Biochemist: The target is methylated-DNA--protein-cysteine methyltransferase from Eubacteriales, and the binder is a nanobody.

Target sequence: MSSSVRKEVLLMGGKEIIKYSYREVLQGDYKWPIFVASTSQGLSMLKIGELEGLKEKLFSWVKRWVPEGEVLFECDRFHEDVYAQLEEYFAGKRQEFTLPLDDRGTDFQKRVWEELRKIPYGTTCSYGDIAEKIGNPKGPRAVGLANNRNPIAIITPCHRVVGKSGSLVGYASGLDHKERLLKLEGVNF

Starting design: EVQLVESGGGLVQAGGSLRLSCAASGFTVSSNTMYWYRQAPGKEREWVAAITKDGGTFYADSVKGRFTISRDNSKNTVYLQMNSLKPEDTAVYYCNVRRGPRGRPLEQYWGQGTQVTVSS

Structure prediction before any mutation:
Amino acid sequence: MSSSVRKEVLLMGGKEIIKYSYREVLQGDYKWPIFVASTSQGLSMLKIGELEGLKEKLFSWVKRWVPEGEVLFECDRFHEDVYAQLEEYFAGKRQEFTLPLDDRGTDFQKRVWEELRKIPYGTTCSYGDIAEKIGNPKGPRAVGLANNRNPIAIITPCHRVVGKSGSLVGYASGLDHKERLLKLEGVNF
Amino acid sequence: EVQLVESGGGLVQAGGSLRLSCAASGFTVSSNTMYWYRQAPGKEREWVAAITKDGGTFYADSVKGRFTISRDNSKNTVYLQMNSLKPEDTAVYYCNVRRGPRGRPLEQYWGQGTQVTVSS
């Protein structure tokens, strides 16, 4: 008779557990510094950048959206699946992701992020295009702010939203990362 | 074998219209995101329009409001309706799809292209 290792907190519907990990994922010779955080519901944060700064963003995110959550440094099987799909994406083998998401935000932000995920690999949209698709309730500048607050880079493809004439504006992890993602996808600018 | 054959190009005066066709074989257009690209002399190939499996349409900023991508699933064909043409639309237009076996890099498939020339 095997016993399952389950904490009473989980069985009692206890506090949410947030796991984070950090890994360099390769694109040829380039090393992407990837930060991943998840809840029991799915992927909540995927960011590109320095570990210590992103940990601070995670703690702020948890304080706002999961105030009683416990944060653990742990790369579990779900995180390994996230990294595996990113490896495939950077290798040109994957254009769509099949990971469950738990992107916390306002109703408006989540509507914007859902529309972002409809933008095909290798294409772009303007902020005005997204605003129009959601019925333009707050205008394209509000869409730009929501795009910049995207918690799940790459999988929610905020890098595919560009300014008029294809100009690169407004990317949370820096314009050089946005440029590199677009070039990977075959977008010239 | 995947094949894409573009047609419908030609010479047209500015302000005119053309409709391009991309006849596909070896796969089903409605099961793939289909793309139009163009390449002007001396320039890099650039994306123009896309139609997704669900029928969503997307356009480069330079062609919005003038070009319309569509498809006819019964003919396995994708179209690009080009209105209000400008000399800067002069290019060879290519149809494109990305496909591949699971677990291997996706391959891009291109047609031979169709020339569009817009005179002033």

Numbering runs sequentially along each chain, with no antibody scheme. How does the starting design sit?

Structural biologist: Every structure and outcome here is computed rather than measured. The nanobody lies mainly across target loops. From CDR1 and CDR2, T33 and T52 rest against target P120, Y35 hydrogen-bonds to the backbone of target Y121, and F58 covers target K118, I119, P120 and C125. In CDR3, R98 lies against target Q95 and Y121, while P105 and L106 meet the target loop from G92 to Q95. The framework joins in, with W47 against target T123 and T124 and a salt bridge from K64 to target D129.

Biochemist: Round 1 makes F58W in CDR2. What happens?

Structural biologist: The modelled interface improves. Tryptophan keeps the phenylalanine's contacts, extends to target I130 and K133, and hydrogen-bonds to the backbone of target K118. The larger ring, with its NH donor, probably fills this patch more completely. Elsewhere, binder K64 gains a salt bridge with target E132, while binder T33 loses contact with target P120. This becomes the working design.

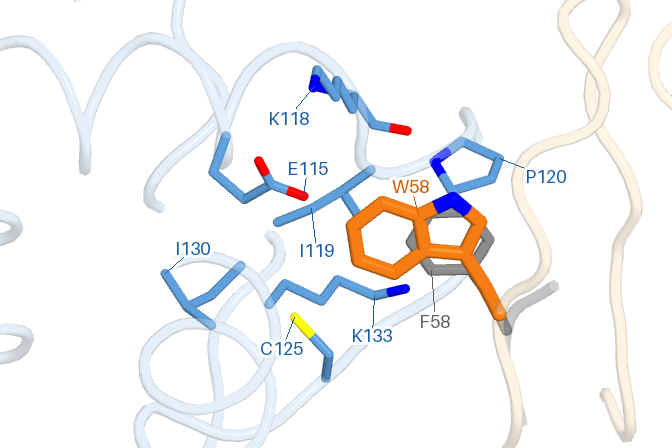
F58W beside target K118, P120, I130 and K133, with the old side chain gray, the new one orange and target residues blue. In every panel, a dashed line is a polar contact in that particular model; some don't hold up in repeat predictions, and the text doesn't count them.

Biochemist: And Y35D, in CDR1, in round 2?

Structural biologist: The predicted effect is strongly negative, so Y35 stays. The tyrosine bonds to the backbone of target Y121 and leans on T123, whereas the aspartate variant cannot be placed reliably. A short, charged side chain plausibly supplies neither the reach nor the packing.

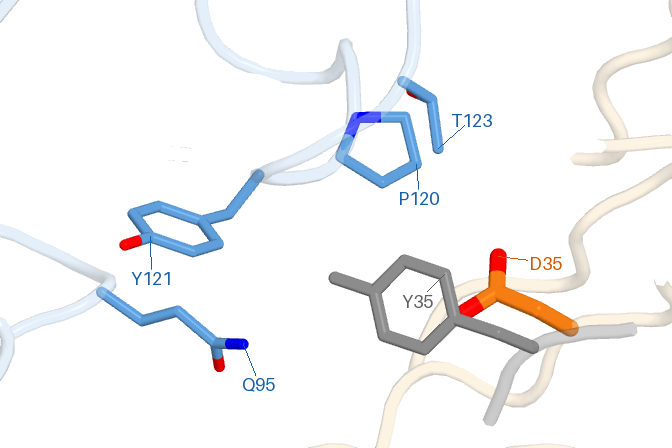
Y35D with target Q95, P120, Y121 and T123.

Biochemist: Round 3 pairs Y35H with R104Y in CDR3.

Structural biologist: That variant is far less likely to bind, by the model, and is dropped. It has no dependable pose. Binder R104 only grazes target K93, so I suspect the loss of Y35 and its hydrogen bond, although the two mutations are not separated.

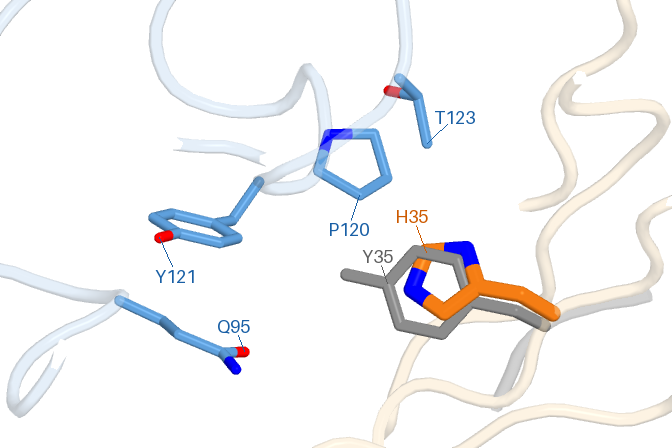
Y35H near target P120, Y121 and T123.

Biochemist: What about round 4, with T57I in CDR2 and L106M in CDR3?

Structural biologist: The predicted effect is about neutral, and neither is kept. Binder position 57 bonds to target K133 through its backbone, which isoleucine preserves. Methionine stays against target Q95 but gives up the leucine's contact with K93 and backbone bond to G92. Binder Y35 gains packing against target P120, which may offset some of that.

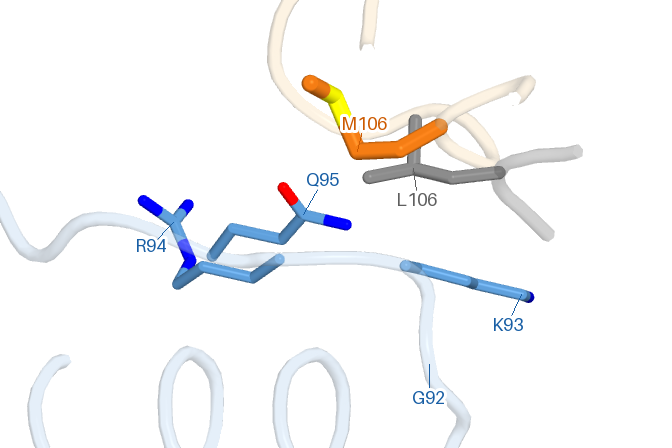
L106M alongside target G92, K93, R94 and Q95.

Biochemist: Round 5 combines Y35V with R98Y and G103L in CDR3.

Structural biologist: The modelled interaction gets weaker, and the working design stands. Valine holds none of the tyrosine's contacts. Binder Y98 keeps target Q95 but loses Y121, and the backbone bonds from binder positions 103 and 106 to target K93 and G92 disappear. Any of these losses could contribute.

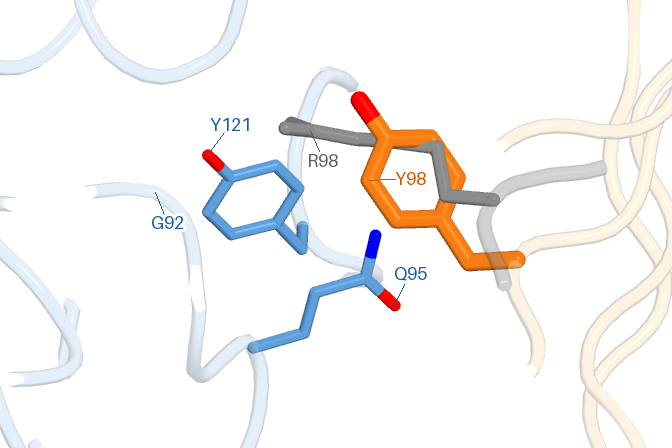
R98Y with target G92, Q95 and Y121.

Biochemist: How do A50Q, T52L and W58A, all in CDR2, fare in round 6?

Structural biologist: The modelled interface deteriorates sharply, and all are discarded. In the working design, all three positions touch target P120; the variant has no trustworthy placement. Alanine removes the broad ring, and the larger residues at 50 and 52 may crowd the proline, but the blame cannot be apportioned.

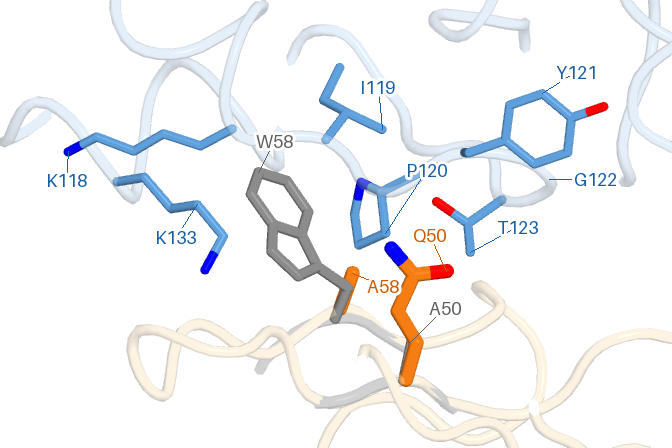
W58A and A50Q, laid onto the earlier design's pose, near target K118, P120, T123 and K133.

Biochemist: Round 7 tries Y35A alone.

Structural biologist: It is predicted to weaken binding greatly, and is not kept. Alanine loses the contacts with target Y121 and T123. The effects spread: binder K53 loses its salt bridge to target E96, and W58 its hydrogen bond to target K118. Binder R98 picks up a bond to the backbone of target Y121, apparently without making up for the tyrosine.

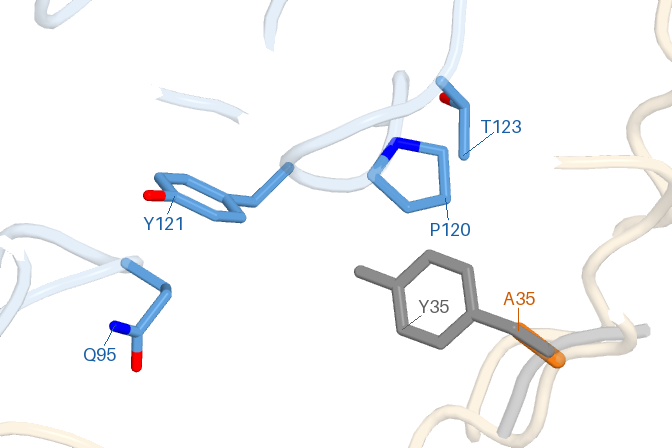
Y35A beside target Q95, P120, Y121 and T123.

Biochemist: And Y35F with A50V, in round 8?

Structural biologist: The modelled interaction gets much weaker, so both are left behind. Valine still touches target P120, but phenylalanine only skims P120, Y121 and T123. It lacks the hydroxyl for the hydrogen bond, which suggests that a ring alone is insufficient, though A50V may share responsibility.

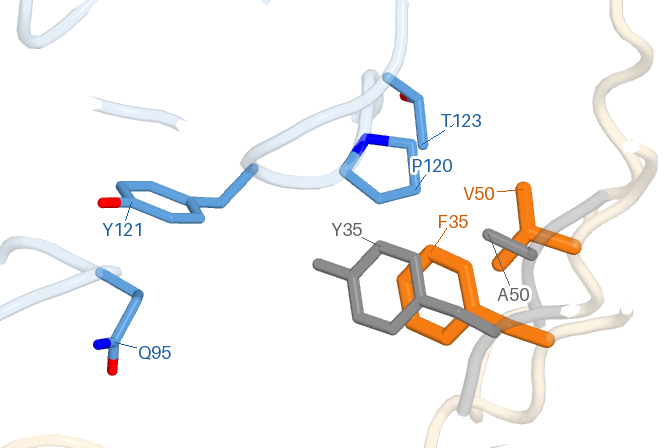
Y35F and A50V with target P120, Y121 and T123.

Biochemist: Round 9 makes R104G and L106I in CDR3.

Structural biologist: The predicted effect is positive, and both enter the working design. Glycine, like arginine, only brushes target K93, and isoleucine keeps the packing against target K93 and Q95. Yet the backbone bond to target G92 goes, as do the bonds from binder G103 to target K93 and from W58 to target K118. The contacts do not explain this gain.

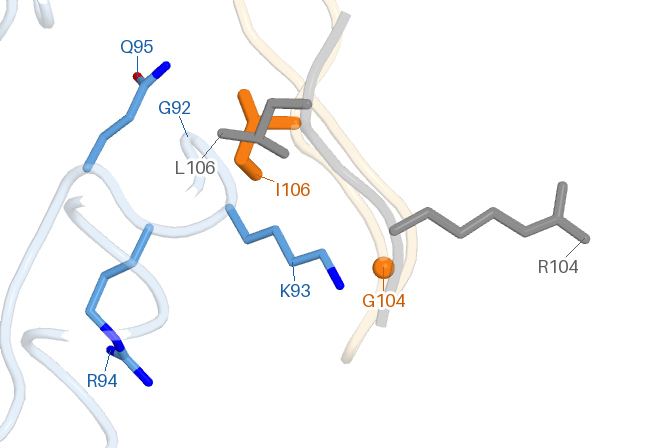
L106I and R104G next to target G92, K93, R94 and Q95.

Biochemist: What comes of T33Y in CDR1 and K53R in CDR2, in round 10?

Structural biologist: The design is less likely to bind, by the model, so neither stays. Position 33 still meets target P120, and position 53 still pairs with target E96. However, binder T52 loses its contact with that proline, perhaps displaced by the bulkier neighbours.

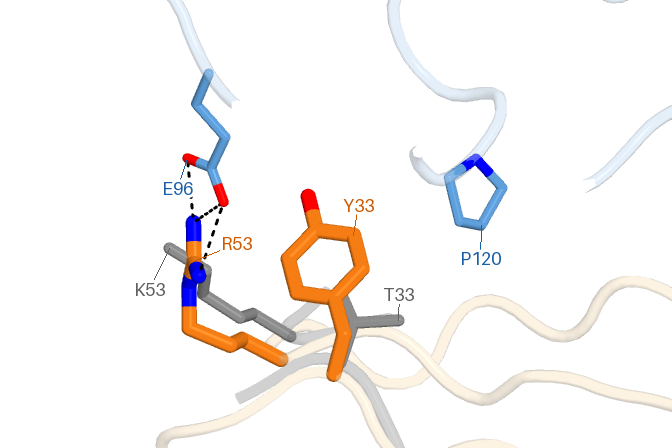
T33Y and K53R with target E96 and P120.

Biochemist: Round 11 brings W58Q and R98Y.

Structural biologist: The predicted effect is strongly negative, and the pair is dropped. No reliable pose emerges. Glutamine probably cannot reproduce the tryptophan's broad packing, and Y98 lacks contact with target Y121 in round 5, so both are suspects.

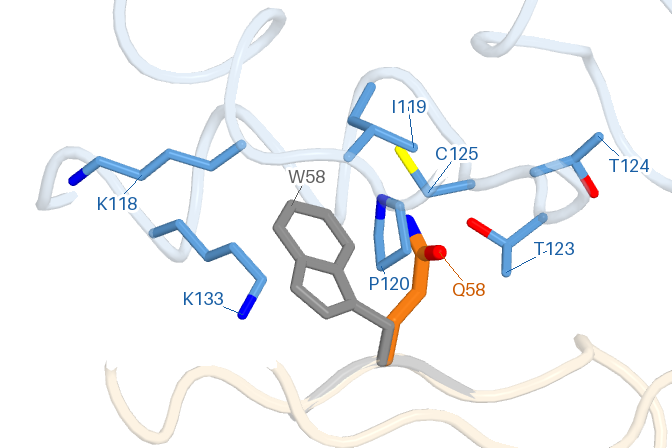
W58Q, laid onto the earlier design's pose, by target K118, P120, C125 and K133.

Biochemist: What does R98T do by itself in round 12?

Structural biologist: The modelled interface deteriorates badly, so the working design is unchanged. Threonine retains target Q95 but loses Y121. It seems that this position needs a long side chain whose methylene groups can lie against the target tyrosine.

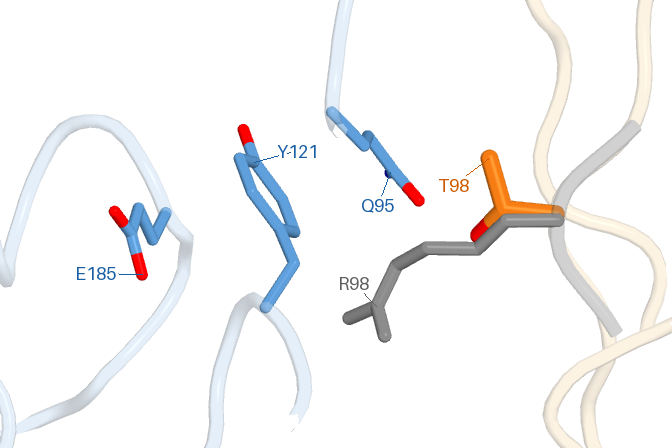
R98T near target Q95, Y121 and E185.

Biochemist: Round 13 is W58I with G104D.

Structural biologist: Together they are predicted to weaken binding severely, and are set aside. The variant's placement is uncertain. Isoleucine is hydrophobic but probably too compact to span the target from K118 to K133 as tryptophan does. Replacing the glycine, which hardly meets the target, might also restrict CDR3.

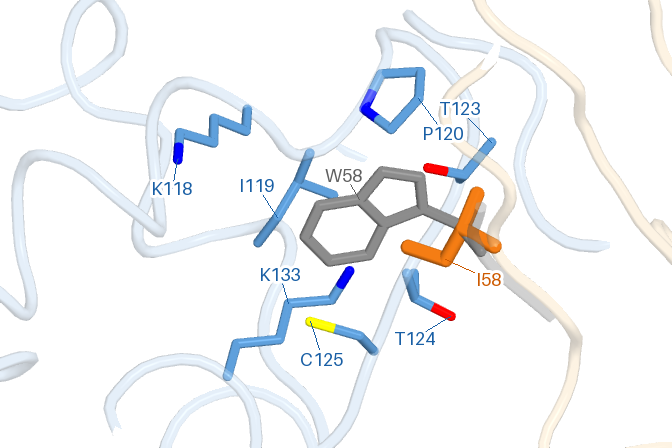
W58I with target K118, I119, P120, C125 and K133.

Biochemist: And Y35H, K53A and G104F in round 14?

Structural biologist: That design is much less likely to bind, by the model, and is not adopted. It yields no pose worth interpreting. The mutations remove both the tyrosine that bonds to target Y121 and the charge that pairs with target E96, and the bulk at binder position 104 could matter too.

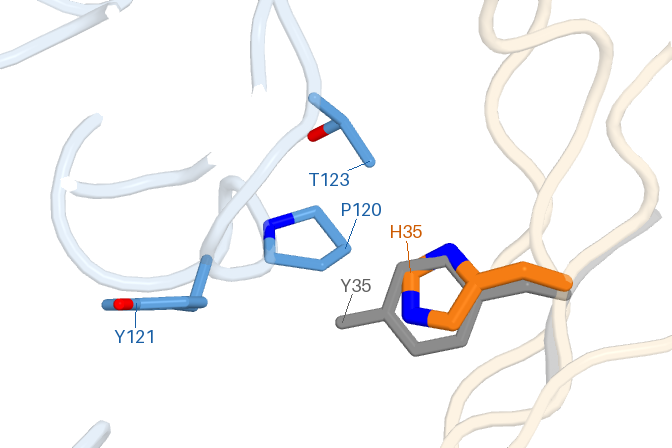
Y35H beside target P120, Y121 and T123.

Biochemist: Round 15 changes CDR3 with R98K, G100N and Q108N.

Structural biologist: The modelled interaction gets stronger, and all three join the working design. Lysine keeps the packing against target Y121, and its backbone bonds to target Q95. Where glycine has no lasting contact, N100 hydrogen-bonds to target Q95 and the backbone of K93. Binder I106 also gains packing against target G92, R94 and Y121, while position 108 has no stable contact either way. A closer fit to this polar loop is the likely reason, though no single mutation can take the credit.

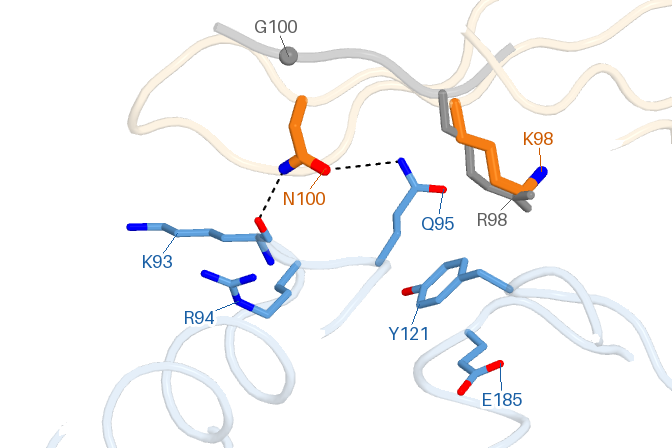
R98K and G100N with target K93, R94, Q95 and Y121.

Biochemist: How about round 16, combining W58I with R99S and I106S in CDR3?

Structural biologist: The modelled interface deteriorates greatly, and none is retained. The variant cannot be positioned with confidence. Binder R99 only grazes target Q95, but I106 in the working design lies along target G92 to Q95 and Y121, with a backbone bond to G92. Shrinking both I106 and W58 probably strips packing from two patches at once.

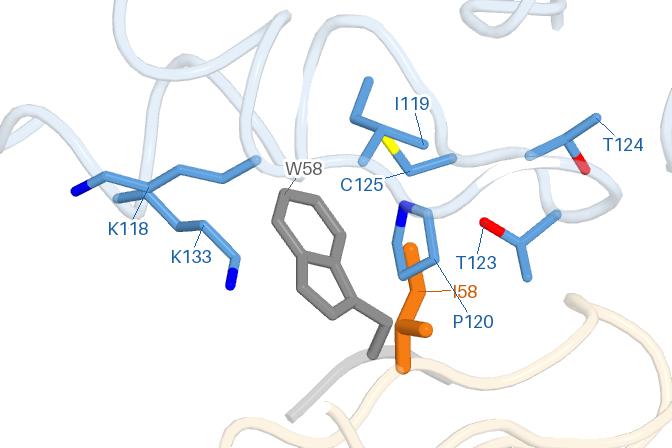
W58I near target K118, P120, C125 and K133.

Biochemist: Round 17 makes D54I and T57N in CDR2, with P105D in CDR3.

Structural biologist: The predicted effect is strongly negative, so they are dropped. Position 54 has no consistent contact before or after, N57 loses the backbone bond to target K133, and D105 lies against target K93, which the proline only brushes. These small changes hardly explain so large a decline; altered loop shapes are one possibility.

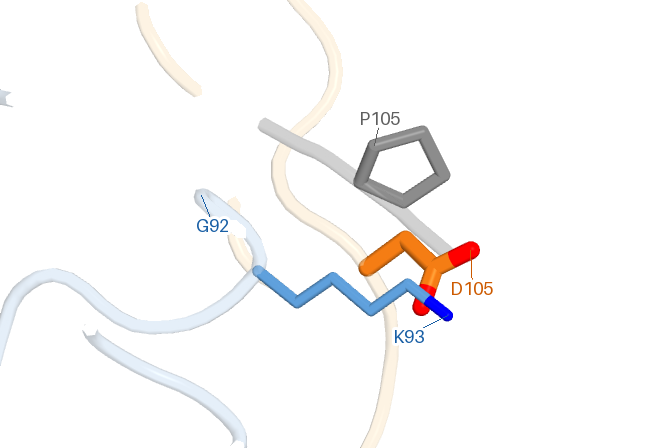
P105D beside target G92 and K93.

Biochemist: Which design comes out best overall?

Structural biologist: The one carrying F58W, R98K, G100N, R104G, L106I and Q108N. It is far more likely to bind than the starting design, by the model, and its interface is predicted with confidence.

Final design: EVQLVESGGGLVQAGGSLRLSCAASGFTVSSNTMYWYRQAPGKEREWVAAITKDGGTWYADSVKGRFTISRDNSKNTVYLQMNSLKPEDTAVYYCNVKRNPRGGPIENYWGQGTQVTVSS

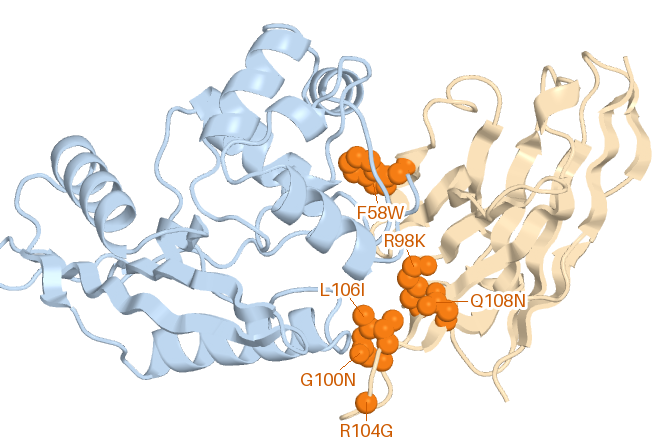
The final complex, with the target pale blue, the binder pale orange and side chains that differ from the start as orange spheres.

Biochemist: So what does this target want from a binder?

Structural biologist: The predictions favor aromatic packing around target P120, together with a close fit to the target loop from G92 to Q95. On the binder, that means tryptophan at 58, reaching target I130 and K133, and tyrosine at 35, bonding to the backbone of target Y121. Position 98 suits a long side chain, lysine or arginine, that reaches the same target tyrosine. Asparagine at 100 for hydrogen bonds, isoleucine at 106 for packing and glycine at 104 are favored too, though only as parts of combinations.

They disfavor replacing Y35, shrinking W58 or giving position 98 a side chain that misses target Y121. More tentatively, they argue against extra bulk at binder positions 33, 50 and 52 around target P120, and against changing D54, T57 and P105 together, however slight their side-chain contacts look.